# Changing a nanobody's interface with ZapA

The target was the cell division protein ZapA from Minwuia, or possibly one domain of it. The site was mostly helical, with an adjoining loop, and mixed hydrophobic side chains with charged ones.

Target sequence: MPHVTVSINGRDHVIGCGEGEEDRVRQLAAFVDKRATELVDGGMKVPDARLMMMTALMIADELATAYEELDAARAGGGSDGEANDGRAREIADRLEALAERMESFSSTG

Starting nanobody (VHH) sequence: QVQLQESGGGLVQAGGSLRLSCAVSGITVSKAILYWYRQAPGKQRELVAIILRLGLTFYADSAKGRFTISRDNTKNTVYLQMDNLKPEDTAVYYCNAELGGVDYWGQGTQVTVSS

Structure prediction before any mutation:
């Protein structure tokens, strides 16, 4: 079973993962680290456990917002297929843009 | 064009209160993470308060219990209510909005607390 070492707020963690998932785990850890580091660099001086809780809540807040946007797209399309198609295409375009950004990080890493 | 404009700063006696406002245009505050920072002369800028997209709030230890971040989505405005002010709170206060990985900054408003 492969393992990766990731750094979050200056601390190393060894994480087991599936074969071929090593780069994905590194990318996710880098995202978490960016949020935690932003709080510390901004002057937030809290114990590590509280910092990780705050980091997790920031990420959960973004996830909840994304689900609300998805639900709104589905509800707005209940009786109008053309409007629903437009929202679905917009979401697909945003996902493709995100995928390209993730590939760009991988190619530079 | 994204603009953030702070207002409400000024001179106040220790123990007093001020309410800072940050009027935002070009982005929707309910879609952004909003921050208040402050910077005293010769010191590093420090975080004061955060309000997340769904309204959760976090405070630096120096602000906890005295300052309150809030927002009004209908006015597209973020507030910092500052109570029981101390001379140590003297600084330029900045609002910052983060949307889509991009930070937008205001020009700052001066707060001066006299003893």
């Amino acid at each position: 079973m492969p393992h990766v070492t990731v750094s979050i707020n200056g601390r190393d963690h060894v994480i087991g993962c599936g074969e071929g998932e090593e780069d994905r785990v590194r990318q996710l850890a880098a995202f978490v680290d960016k949020r935690a580091t932003e709080l510390v660099d901004g002057g937030m001086k809290v114990p590590d456990a509280r910092l990780m809780m705050m980091t997790a809540l920031m990420i959960a807040d973004e996830l909840a917002t994304a689900y609300e946007e998805l639900d709104a797209a589905r509800a707005g399309g209940g009786s109008d297929g053309e409007a629903n198609d437009g929202r679905a295409r917009e979401i697909a375009d945003r996902l493709e843009a995100l995928a390209e950004r993730m590939e760009s990080f991988s190619s530079t890493g | 064009q994204v603009q953030l404009q702070e207002s409400g700063g000024g001179l106040v006696q220790a123990g007093g209160s001020l309410r800072l406002s940050c009027a935002v245009s070009g982005i929707t505050v309910s879609k952004a993470i909003l921050y208040w920072y402050r910077q005293a002369p010769g010191k590093q800028r420090e975080l004061v308060a955060i309000i997340l997209r769904l309204g959760l709030t976090f405070y630096a230890d120096s602000a906890k219990g005295r300052f309150t971040i809030s927002r009004d989505n209908t006015k597209n405005t973020v507030y910092l209510q500052m109570d029981n002010l101390k001379p140590e709170d003297t600084a330029v206060y900045y609002c910052n909005a983060e949307l889509g990985g991009v930070d937008y900054w205001g020009q700052g408003t001066q707060v001066t607390v006299s003893s």

All structures and binding effects described here were computed, not measured. Numbering runs sequentially along each chain, without an antibody scheme.

At the start, the binder's second complementarity-determining region (CDR2) lay against target M54, L57, M58, D61 and T65. Framework residue L47 met the target's loop, and E98 in CDR3 formed a salt bridge with target R35. Each mutant was made from the incumbent, the best binder so far, and compared with it.

## K31R+Y35V

In CDR1, K31 grazed target E69, while Y35 brushed target R35, E38 and M58. The predicted affinity with K31R+Y35V trailed the incumbent's. The mutant could not be placed reliably on the target, and neither change could be singled out as the cause.

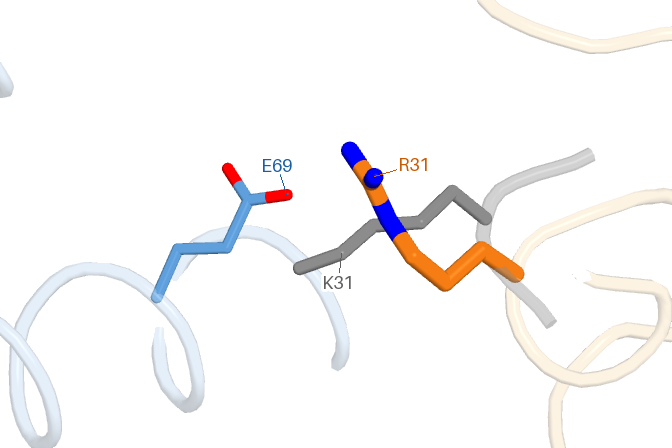
K31R beside target E69, with the old side chain in gray, the new one in orange and the target residue in blue. The close-ups each come from a single predicted structure, whose polar contacts are dashed; the text goes by what most predictions agree on, which may be fewer bonds.

## Y35N+F58V

This pair replaced the lightly engaged Y35 and also F58, a CDR2 residue resting on target M54 and L57. In modelled binding, it was a step backward. No dependable pose emerged, though removing two aromatic rings may have left too little surface for packing.

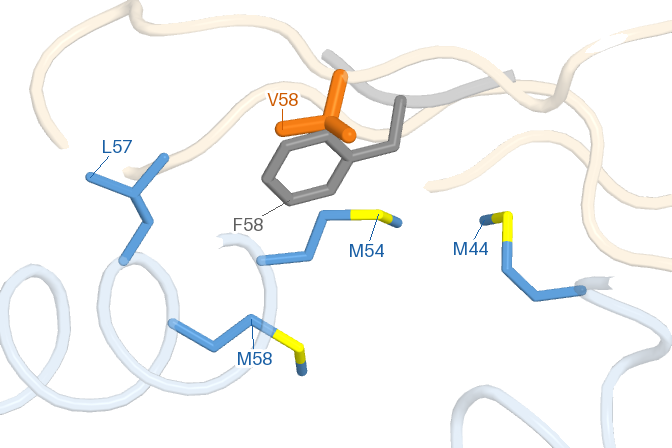
F58V with target M44, M54, L57 and M58.

## L99Y

L99, in CDR3, had no lasting contact with the target. L99Y brought a predicted gain in affinity and became the incumbent. The tyrosine found no steady partner either, so the contacts did not explain the gain.

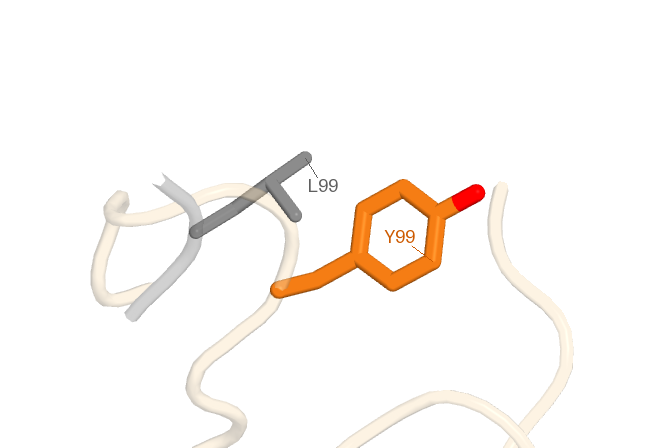
L99Y, with no target residue near enough to draw.

## L54A

L54, in CDR2, met target D61 through both packing and a backbone hydrogen bond. The binder with L54A was predicted to underperform the incumbent. Alanine kept the hydrogen bond but lost the packing, suggesting that leucine's larger side chain contributed.

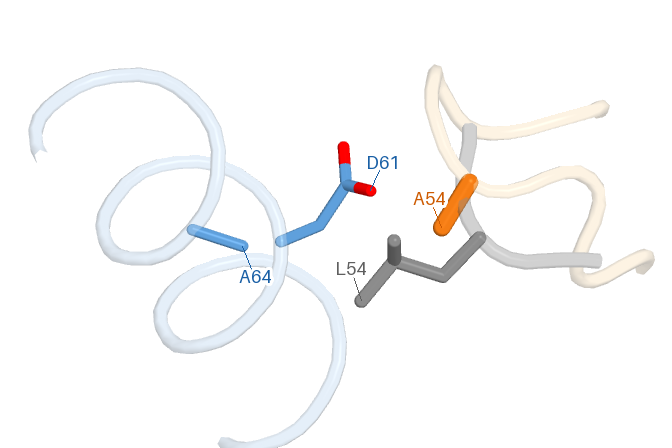
L54A with target D61 and A64.

## F58V

Valine replaced the binder's F58 again, this time alone, removing the ring that lay against target M54 and L57. The modelled association seemed to deteriorate. V58 retained only M54. Binder L52 picked up target L57, but binder L54 and L56 lost their packing against target D61 and L57, respectively. Valine was probably too short to seat CDR2 as well.

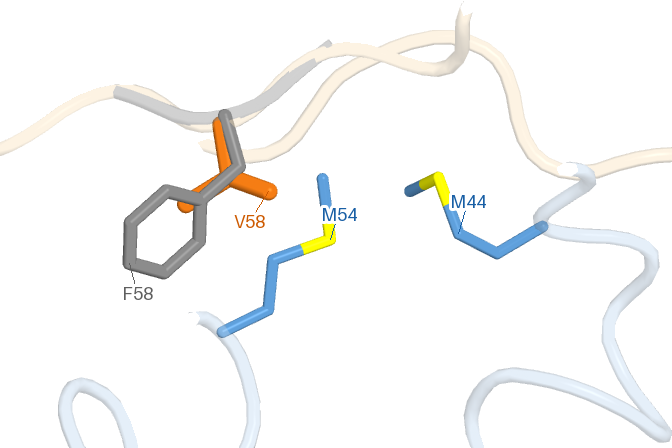
F58V near target M44 and M54, with the old binder overlaid on the new pose.

## L52H

L52, in CDR2, nestled against target M58 and D61. The computed affinity with L52H fell far below the incumbent's. No convincing pose was found, perhaps because a flat, polar ring fitted poorly where leucine had met methionine.

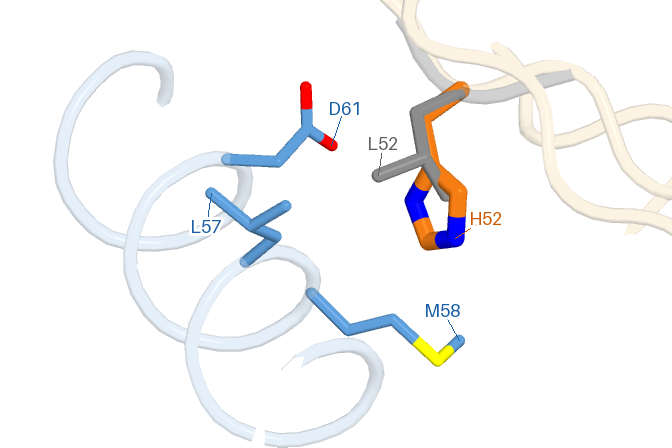
L52H laid onto the earlier pose, near target L57, M58 and D61.

## Y35F

Y35F removed just the hydroxyl from a binder residue that skimmed target R35 and M58. For predicted binding, this was a setback. F35 held no steady contact, although binder R53 gained packing against target E62. The hydroxyl may have helped the ring sit at this partly polar edge.

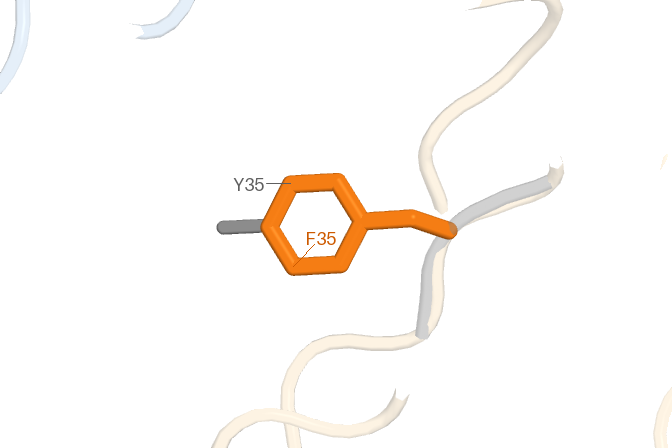
Y35F with the old binder overlaid on the new pose and no target residue close enough to draw.

## G100R+D103N

Neither G100 nor D103, both in CDR3, consistently touched the target. G100R+D103N showed a computed gain in affinity and joined L99Y in the incumbent. Neither new residue made a steady contact in this model. Adding a positive charge and removing a negative one may have suited the acidic target, but the two effects were not separated.

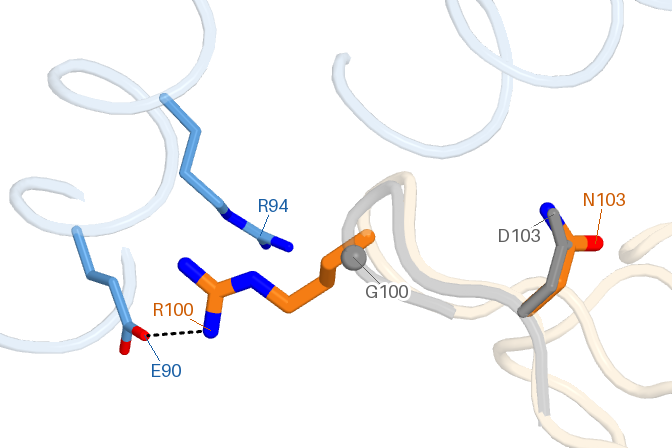
G100R+D103N near target E90 and R94, with the old binder overlaid on the new pose.

## Y35R+R100F

Binder Y35 lightly touched target R35 and M58, while binder R100 had no stable partner. The mutant with Y35R+R100F was predicted to underperform the incumbent by a wide margin. The new arginine formed a salt bridge with target E38 but lay near the target's own R35, and F100 only grazed target E69. Binder I50 lost its packing against target M44, and binder R53 its salt bridge with target D61. Charge repulsion, the removal of R100, or both could have been responsible.

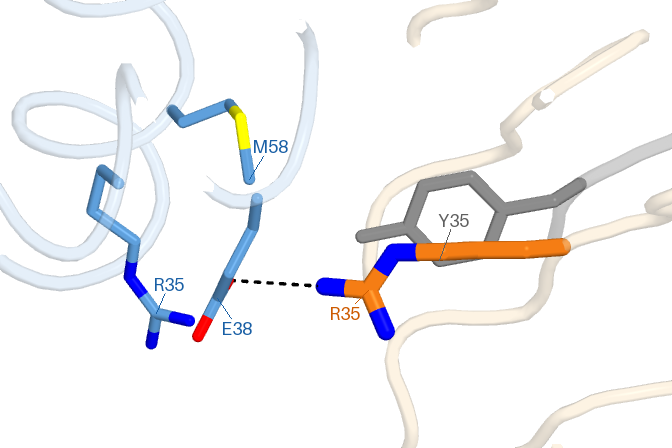
Y35R with target R35, E38 and M58.

## F58Y

F58Y added a hydroxyl to the binder ring that rested on target M54 and L57. The modelled association seemed to deteriorate sharply. Y58 packed against target M44, R50 and M54, while binder I50 lost M44 and binder L52 gained target L57. The polar tip plausibly favored a different ring position, at I50's expense.

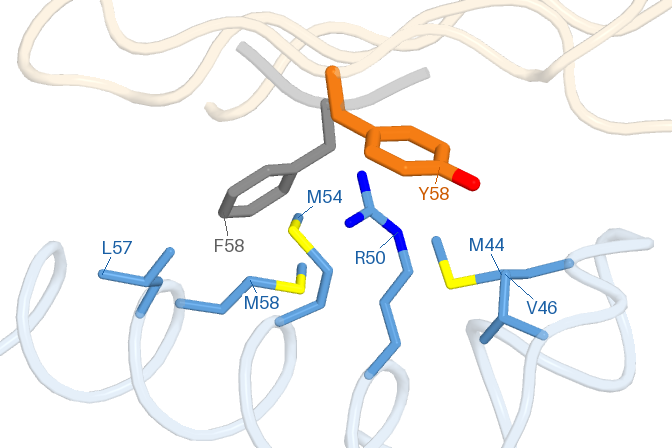
F58Y among target M44, V46, R50, M54, L57 and M58.

## F58D

F58D put a small acid where the binder's phenylalanine had covered target M54 and L57. Its predicted affinity lagged far behind the incumbent's. The mutant had no reliable pose. Stripping water from a charge to press it against hydrophobic side chains was probably too costly.

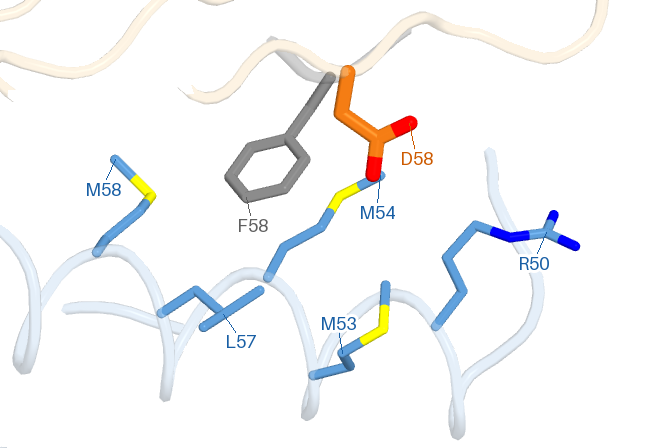
F58D laid onto the earlier pose, near target R50, M53, M54, L57 and M58.

## F58H

F58H offered target M54 and L57 a smaller, more polar ring than the one they had touched. In computed binding, it was a large step backward. Like tyrosine, H58 lay against target M44, R50 and M54, and binder I50 lost M44. An aromatic ring alone was apparently not enough.

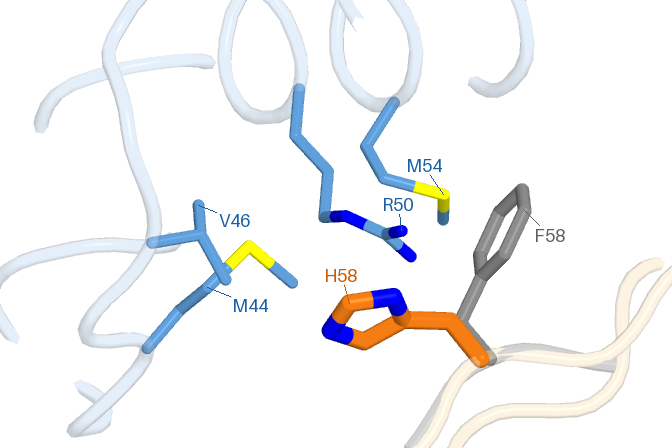
F58H near target M44, V46, R50 and M54, with the old binder overlaid on the new pose.

## L52N

L52N exchanged the binder leucine lying on target M58 and D61 for an amide of similar shape. The prediction was a large loss in affinity. No trustworthy pose remained, but the result suggested that leucine's hydrophobicity mattered here.

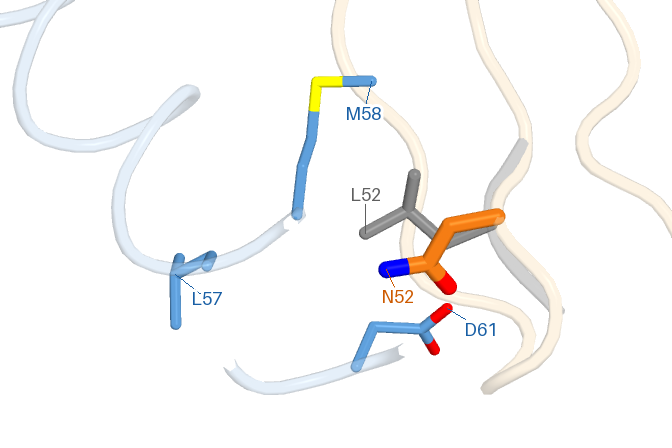
L52N laid onto the earlier pose, near target L57, M58 and D61.

## F58L

F58L replaced the binder ring against target M54 and L57 with a branched aliphatic side chain. This mutant was predicted to outbind the incumbent, and the change was carried forward. L58 packed only against target M54, while binder L47 gained a backbone-to-backbone hydrogen bond with target G43. Contact with target L57 thus seemed dispensable here. Longer than valine and less bulky than phenylalanine, leucine may have let the framework settle against the target's loop.

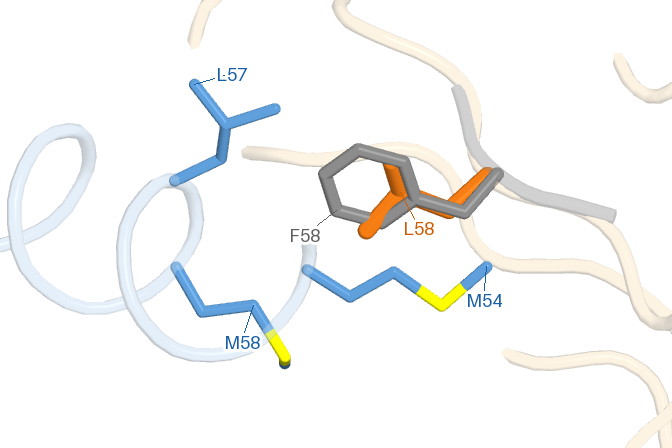
F58L with target M54, L57 and M58.

## L52Y

L52Y introduced a large ring where the binder's leucine met target M58 and D61. The computed association appeared to weaken greatly. The mutant could not be positioned with confidence, and tyrosine may have been too bulky or too polar for the space.

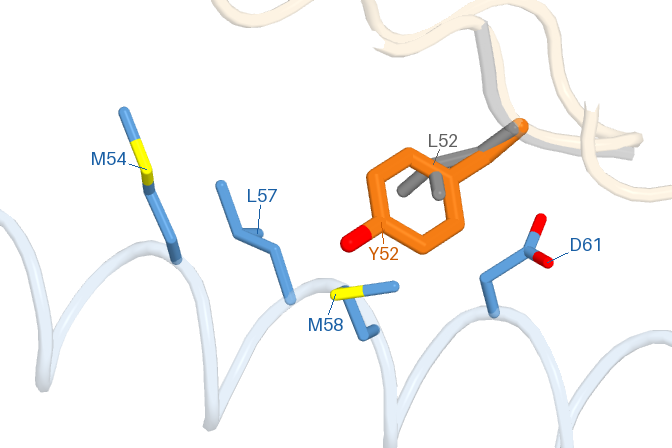
L52Y laid onto the earlier pose, near target M54, L57, M58 and D61.

## R53K+Y99N

R53, in CDR2, packed against target D61 and T65 and held D61 through a salt bridge and a backbone hydrogen bond. It also sat near the like charges of target R35 and R94. Binder Y99 by now grazed target E90. The predicted affinity with R53K+Y99N roughly equalled that of the incumbent, which stayed. K53 kept the hydrogen bond and T65 packing but bridged to target E62 instead, and N99 had no steady contact. Lysine seemed able to serve the same acidic patch.

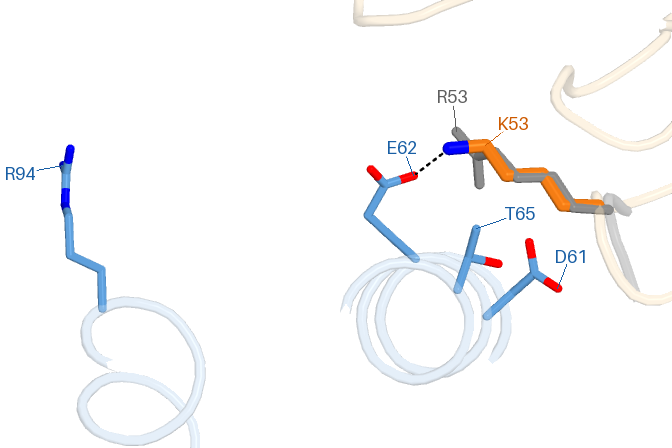
R53K with target D61, E62, T65 and R94.

## L52R

L52R placed a positive charge where the binder's leucine rested on target M58 and D61. In predicted binding, it was a major setback. R52 kept both contacts and added salt bridges with target D61 and E62. Binder L58 also gained target M58, and binder Y59 and K64 reached target R50. However, binder I33 and Y35 lost their packing against M58. Disturbing the hydrophobic cover of that methionine probably cost more than the new contacts returned.

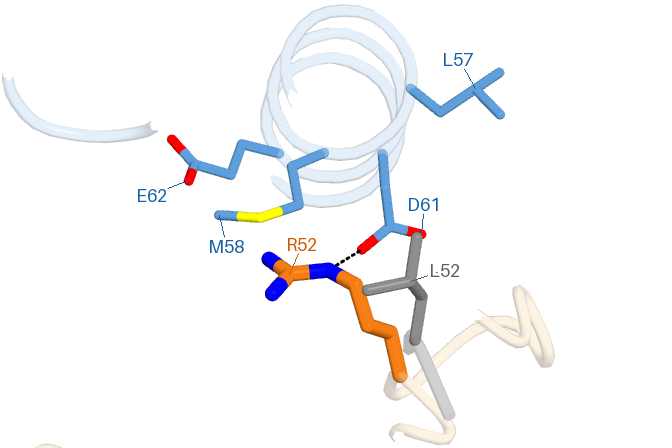
L52R with target L57, M58, D61 and E62.

## Y99L

Y99L restored the binder's original leucine in place of a tyrosine that brushed target E90. Computed affinity showed essentially no change, so the incumbent kept Y99. L99 made no lasting contact, and binder L54 gained packing against target A64. Tyrosine's earlier advantage was not evident in this background, for reasons the contacts left unclear.

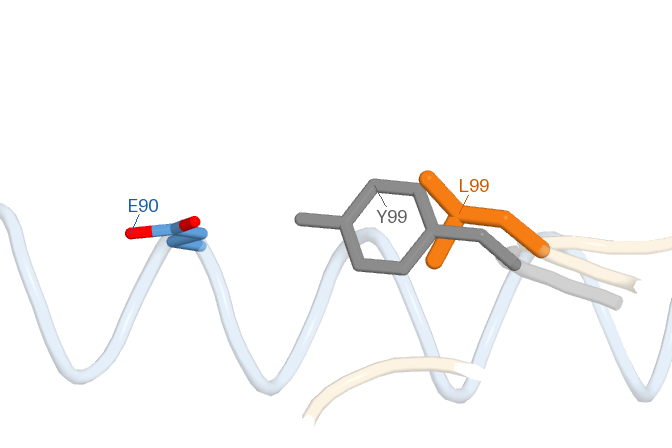
Y99L with target E90.

## R53P+L58I

Binder R53 engaged target D61 and T65, and binder L58 lay against target M54. The mutant with R53P+L58I was predicted to fall far short of the incumbent, and it yielded no reliable pose. Proline removes the charge and backbone NH while restricting the loop, and isoleucine branches closer to the backbone than leucine. Either change could have disrupted CDR2.

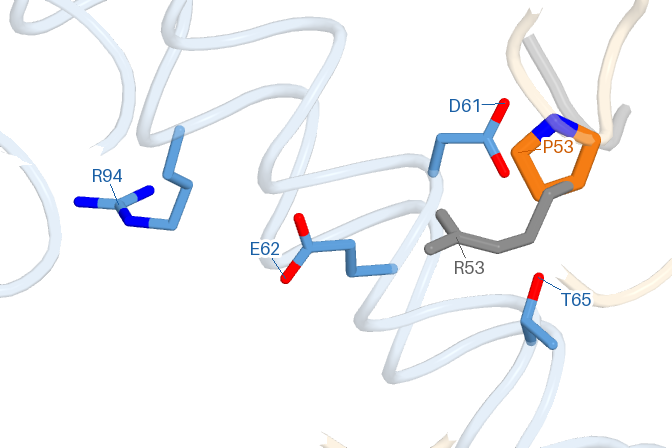
R53P with target D61, E62, T65 and R94.

## The final design: F58L+L99Y+G100R+D103N

The best design overall was predicted to bind far better than the starting nanobody, and its interface was modelled with confidence.

Final sequence: QVQLQESGGGLVQAGGSLRLSCAVSGITVSKAILYWYRQAPGKQRELVAIILRLGLTLYADSAKGRFTISRDNTKNTVYLQMDNLKPEDTAVYYCNAEYRGVNYWGQGTQVTVSS

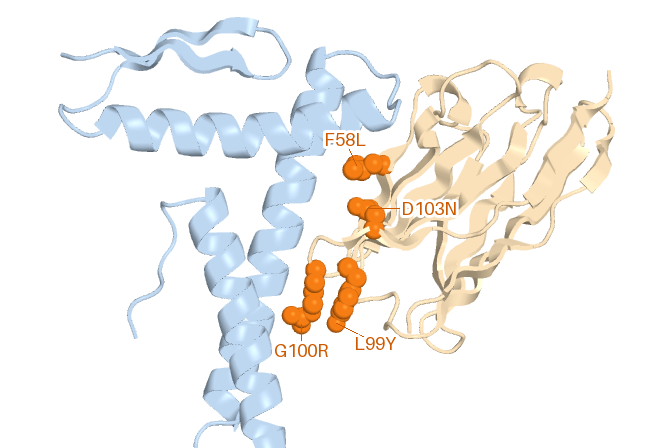
The whole final complex, with the target in pale blue, the binder in pale orange and the side chains changed by F58L+L99Y+G100R+D103N as orange spheres.

## What this target wants from a binder

The predictions favored close hydrophobic packing around the target's methionines. In the final model, binder I33, Y35 and L52 covered target M58, binder L58 met target M54, and binder L47 and I50 lay on target M44. Leucine was the best residue tried at both 52 and 58, and tyrosine at 35. Backbone hydrogen bonds secured the target's loop, linking binder L47 to target G42 and G43, and the binder's own D61 to target K45.

Around that core, the models favored complementary charges. Binder position 53 suited arginine, or probably lysine, facing target D61 and E62, with leucine preferred over alanine beside it at 54. Binder E98 paired with target R35. Binder R100 formed a salt bridge with target E90 in the final model, although its individual contribution was never isolated.

The predictions argued against polar, charged or bulky replacements at binder position 52, even one that added salt bridges, and against short side chains, acids or polar rings at 58. Arginine at 35 and proline at 53 also looked risky, though each was tried only alongside another change.